We start with a 64-residue minibinder that lays two helices and the loop after them against its target, the bacterial CRISPR system Cms protein Csm2. All structures and outcomes here are computational predictions, not experimental measurements.

Here is the binder: SYVEENKEWIEADLQDIIEGQEDEEKIKQELQDFVFDMVVPFPIGDEEEAQELKDFVKDFYENQ

And here is the target: MALPNAQTIKEIIKGDTKKLVQEAERMGEHFRNLKAKRKELTTSQIRNVFGSVKKMEMKGFDANELRLLKPKLAYAAYRPGAKDGTRDLRTVLSTAIDCVEEDKEKFENFCNFFEAILAYHRAAGGK

On helix 1, the binder's W9 rests against the target while D13 hydrogen-bonds to it. Acidic residues on both helices pair with the target's K35, R38, R79 and K83. In the loop beyond helix 2, the binder's F42 settles among the target's V49, S52, L69, K72 and L73.

## W9E and P43N

The first variant replaces the binder's W9, which lies against target residues T43, R47, R122 and K127, and its loop residue P43, which grazes target N48. It ranks far lower than the starting design, our first parent sequence, which we keep. No reliable binding pose emerges. Losing the broad aromatic surface is a plausible cause, but we cannot separate the two changes.

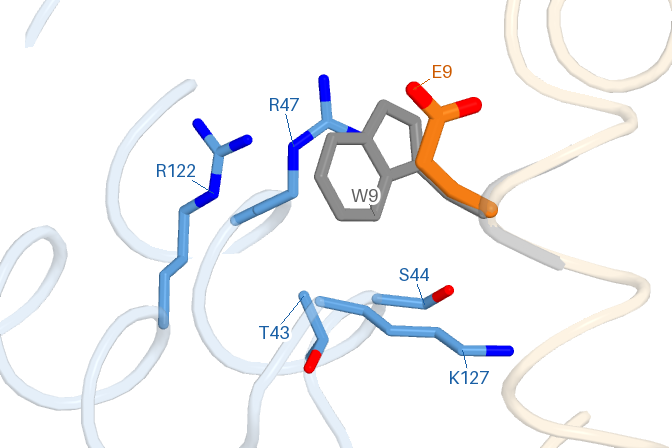
W9E is laid onto the earlier design's pose, with the old side chain gray, the new one orange and target residues T43, S44, R47, R122 and K127 blue. Here and below, any dashes link polar atoms that lie close in one sampled model; the text follows the consensus of the predictions, so the two can differ.

## W9E and D13E

Now W9E comes with a change at the binder's D13, which touches target T42 and hydrogen-bonds to S44 and the backbone of T43 and S44. The pair underperforms heavily in silico and cannot be placed with confidence. Glutamate may be too long for those hydrogen bonds, although the missing ring could equally be responsible.

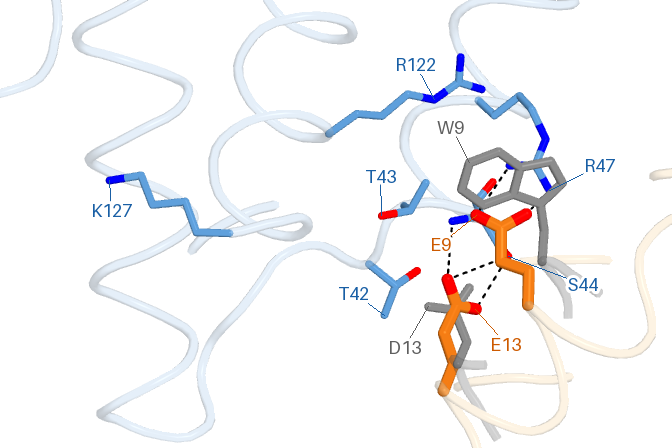
W9E and D13E appear with target residues T42, T43, S44, R47, R122 and K127.

## N6E and W9Y

Staying on helix 1, we see glutamate replace N6, which hydrogen-bonds to target R47, and tyrosine replace the W9 that leans on the same arginine. This variant comes out ahead in the prediction and becomes the parent sequence.

E6 forms a salt bridge with R47. Y9 still lies against target T43, R47 and R122, gives up K127 and adds a backbone hydrogen bond with S44. Pairing the arginine's charge while keeping a flat ring beside it probably suits this patch, though neither change can take the credit alone.

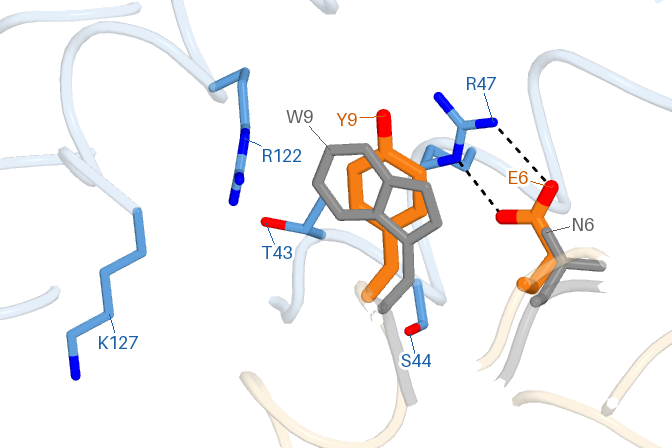
N6E and W9Y are shown beside target residues T43, S44, R47, R122 and K127.

## Y9F and M38R

Here the binder's Y9, sitting against target T43, R47 and R122, loses its hydroxyl, and M38 on helix 2, which contacts target S44 and N48, becomes arginine. The result is far inferior by the score, with no dependable pose. Arginine may be unwelcome so close to a positively charged surface, or the hydroxyl may matter.

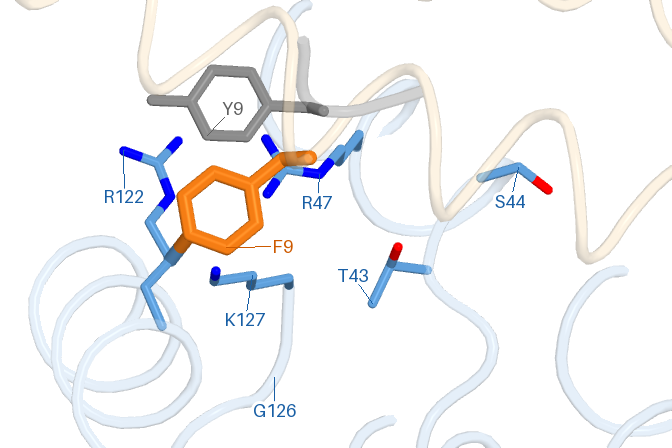
Y9F is seen among target residues T43, S44, R47, R122, G126 and K127.

## V40F and I44V

Move to the loop after helix 2, where the binder's V40 leans on target Y75 and I44 brushes target N48. With one enlarged and the other trimmed, the modelled interaction gets weaker, so neither is kept. F40 and V44 retain the same partners. Elsewhere, the binder's P41 trades target A76 for K72, and its D33 gains a backbone hydrogen bond with target R79. The loop may have shifted, but these contacts do not clearly explain the loss.

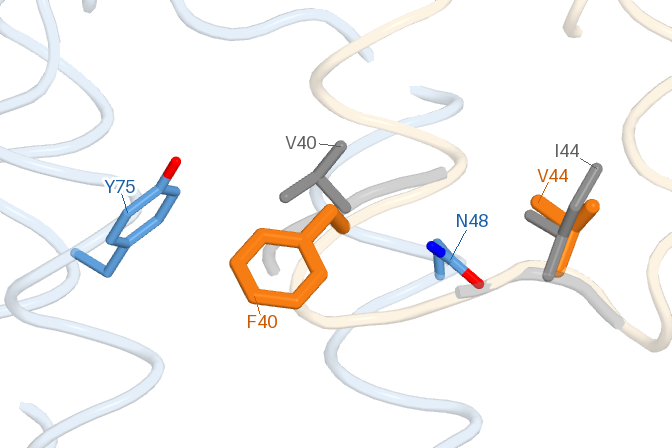
V40F and I44V are drawn with target residues N48 and Y75.

## E6Q and I44D

This variant neutralizes the binder's E6, the partner of target R47, and puts an acid at I44, on the fringe of target N48. It falls far behind the parent sequence in the prediction, and its placement is uncertain. Glutamine cannot form the salt bridge, and aspartate may unsettle the loop. Either could contribute.

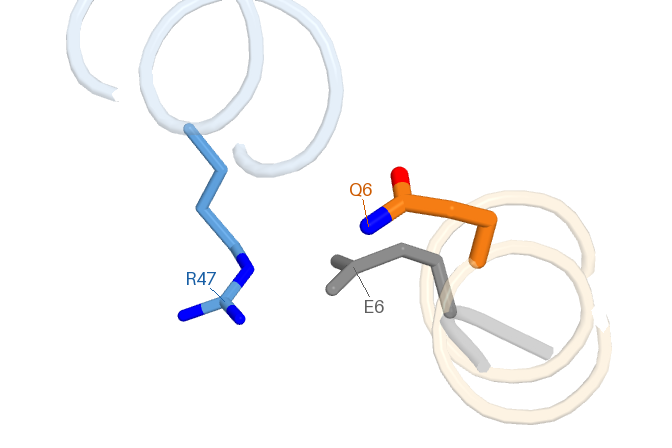
E6Q is overlaid on the earlier design's pose next to target R47.

## Q21W

The binder's Q21, in the loop between the helices, rests against target R38. With tryptophan there, the design ranks far lower. We have no trustworthy pose to inspect, but a bulky ring may fit poorly where a flexible polar side chain sat.

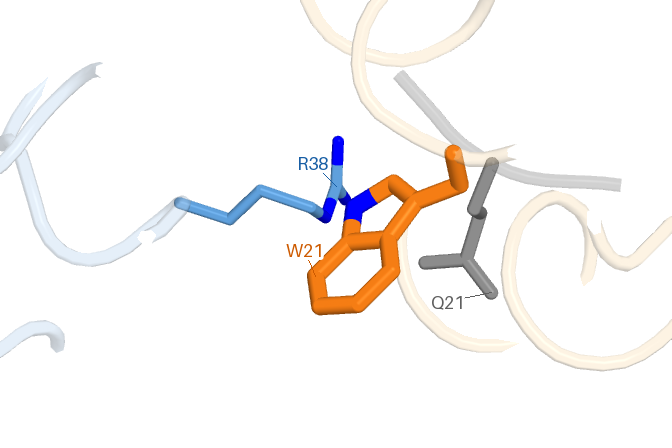
Q21W is superimposed on the earlier design's pose beside target R38.

## F42L

Next, leucine replaces the binder's F42, which nestles among target V49, S52, L69, K72 and L73 and makes a backbone hydrogen bond with N48. The modelled interaction gets much weaker, and no convincing complex forms. Leucine is still hydrophobic, so the pocket seems to need the size and shape of the phenyl ring too.

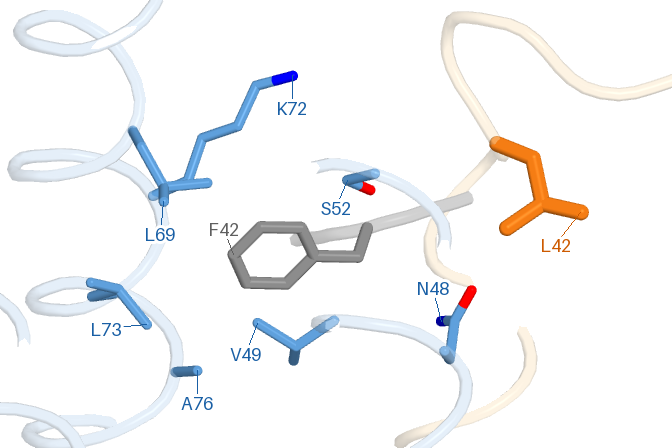
F42L is laid onto the earlier design's pose amid target residues N48, V49, S52, L69, K72 and L73.

## Y2E

Near the start of helix 1, the binder's Y2 only skims target S44 and N48. Changing it to glutamate gives a variant that underperforms greatly in silico and has no reliable pose. Such light contacts do not account for that. Perhaps the tyrosine supports the binder's own fold.

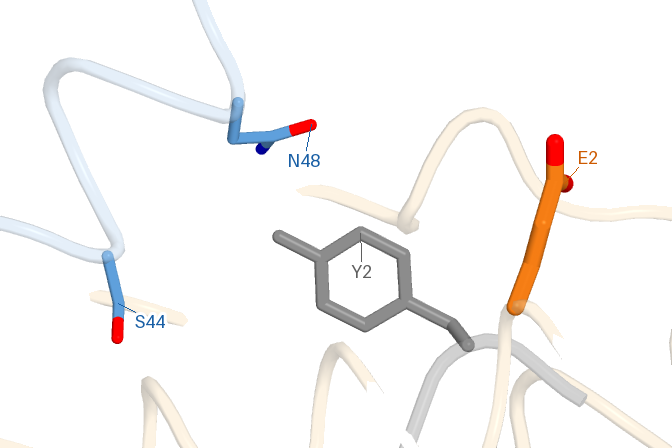
Y2E is placed on the earlier design's pose with target residues S44 and N48.

## D16N

Further along helix 1, D16 forms a salt bridge with target K35. Asparagine keeps its size and removes its charge. The variant ranks about level with the parent sequence, which stays as it is. N16 makes only glancing contact with target K35 and R38, suggesting that this salt bridge adds little.

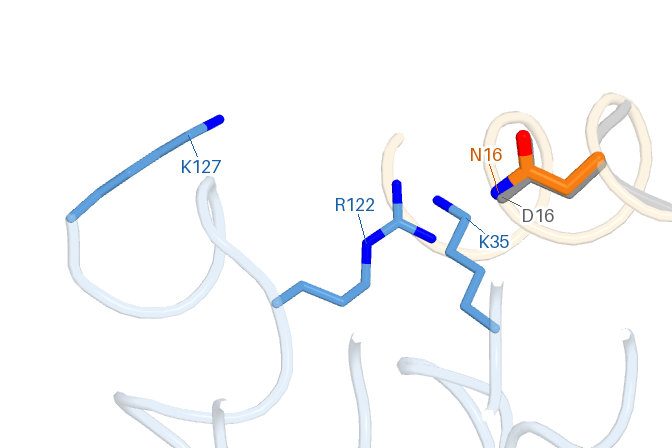
D16N appears with target residues K35, R122 and K127.

## E30A

On helix 2, alanine replaces E30, which forms salt bridges with target R38 and K83. This one is inferior by the score, and we set it aside. A30 has no lasting contact with the target, so the likely cost is the lost charge pairing.

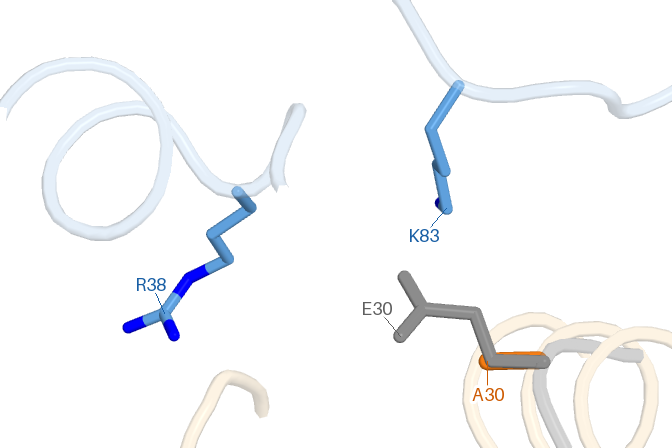
E30A is shown with target residues R38 and K83.

## D16Y

We return to the binder's D16, the partner of target K35, this time with tyrosine. The prediction puts it far behind, without a credible pose. Since asparagine removes the same charge at little cost, the large ring is the more probable trouble.

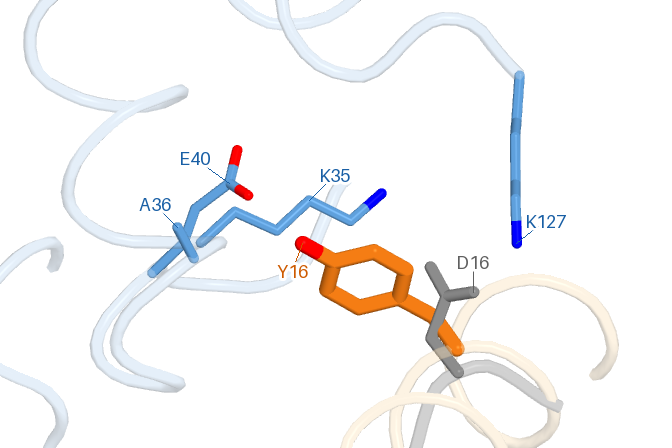
D16Y is overlaid on the earlier design's pose near target residues K35, A36, E40 and K127.

## F42Y

This change adds a hydroxyl to the binder's F42, in the pocket lined by target V49, L69 and L73. The variant ranks far lower and cannot be positioned reliably. The hydroxyl may crowd the pocket or be buried without a partner. Taken with leucine, it points to a site selective for phenylalanine.

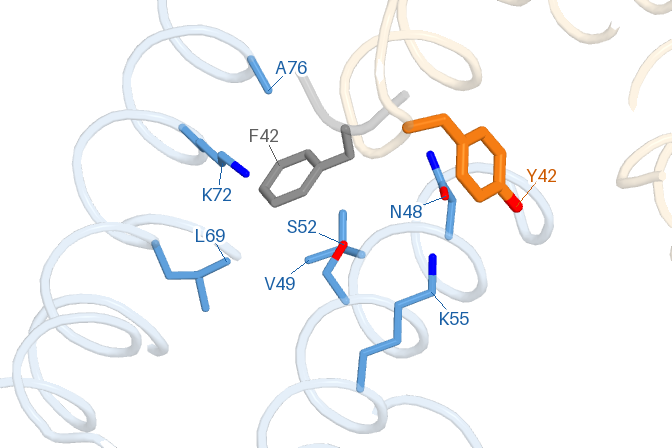
F42Y is superimposed on the earlier design's pose among target residues N48, V49, S52, K55, L69, K72 and A76.

## D33N

The binder's D33, on helix 2, lies against target R79 and forms a salt bridge with it. The asparagine variant outperforms the parent sequence in silico and takes its place, carrying N6E and W9Y along.

N33 still lies against R79, without the salt bridge, so the contacts alone do not explain the gain. One possibility is that the binder's D37 already satisfies that arginine, and removing a neighbouring negative charge eases repulsion along an acidic helix.

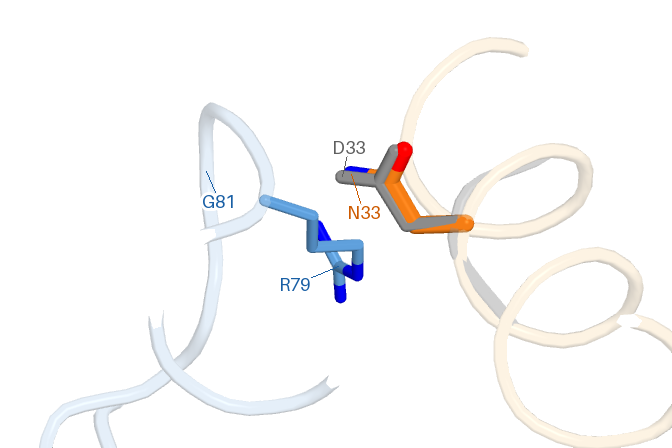
D33N is drawn beside target residues R79 and G81.

## D13K

Lysine now replaces the binder's D13, which touches target T42 and T43 and hydrogen-bonds to S44 and the backbone of T43 and S44. The modelled interaction becomes far weaker, leaving no dependable pose. A short carboxylate suits the exposed backbone amides at the start of a target helix, and a long, positive side chain presumably cannot stand in for it.

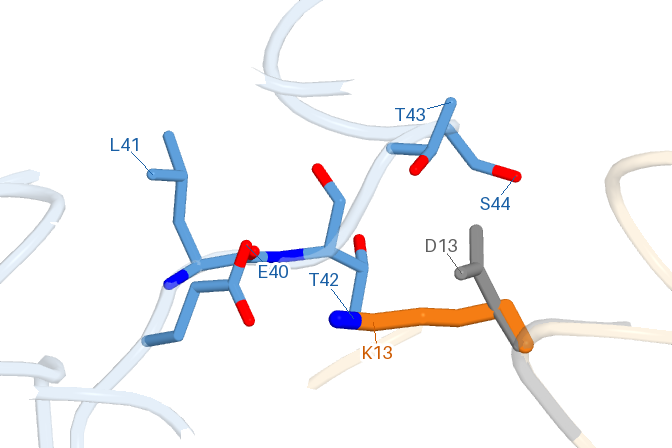
D13K is laid onto the earlier design's pose with target residues E40, L41, T42, T43 and S44.

## Q21L

In the current parent sequence, the loop residue Q21 only brushes target R38. Leucine in its place proves far inferior by the score, and the complex is uncertain. That faint contact offers little explanation. As tryptophan fares similarly, the binder's loop may need a polar residue to hold its shape.

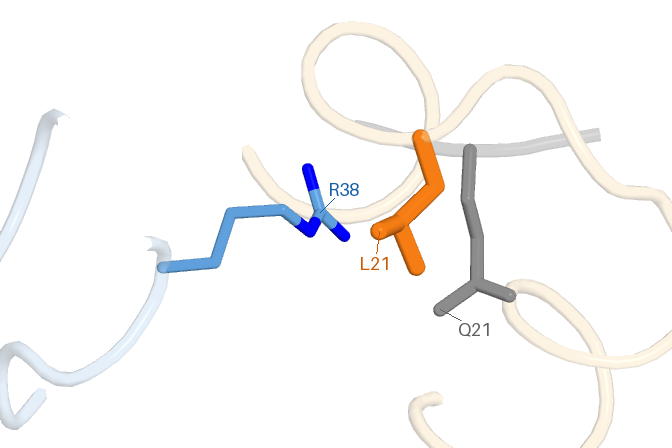
Q21L is placed on the earlier design's pose next to target R38.

## What this target wants

The best design overall carries N6E, W9Y and D33N. It ranks far higher than the start, and its interface is predicted with confidence.

Its sequence is: SYVEEEKEYIEADLQDIIEGQEDEEKIKQELQNFVFDMVVPFPIGDEEEAQELKDFVKDFYENQ

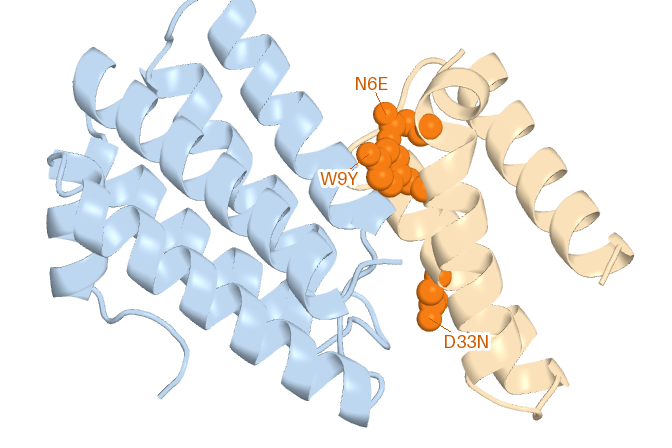
The whole final complex shows the target in pale blue and the binder in pale orange, with side chains that differ from the start as orange spheres.

So what do the predictions favor? In the binder's loop, they favor phenylalanine at 42, filling the pocket around target V49, L69 and L73. On helix 1, they favor aspartate at 13 against target T43 and S44, and the combination of glutamate at 6 and tyrosine at 9 around target R47. On helix 2, they favor glutamate at 30 for target R38 and K83, and neutral asparagine at 33 beside target R79. The binder's F34, F36, D37 and P41 also line the modelled interface, though no variant tests them, while M38 and V40 are changed only alongside other residues.

The predictions argue against leucine or tyrosine at binder position 42, lysine at 13, a bulky ring at 16, hydrophobic replacements at 21 and glutamate at 2. This basic surface appears to reward well-placed acids, but each salt bridge needs judging separately: in the models, the charge at 30 helps, the one at 16 is dispensable, and the design does better with an amide at 33.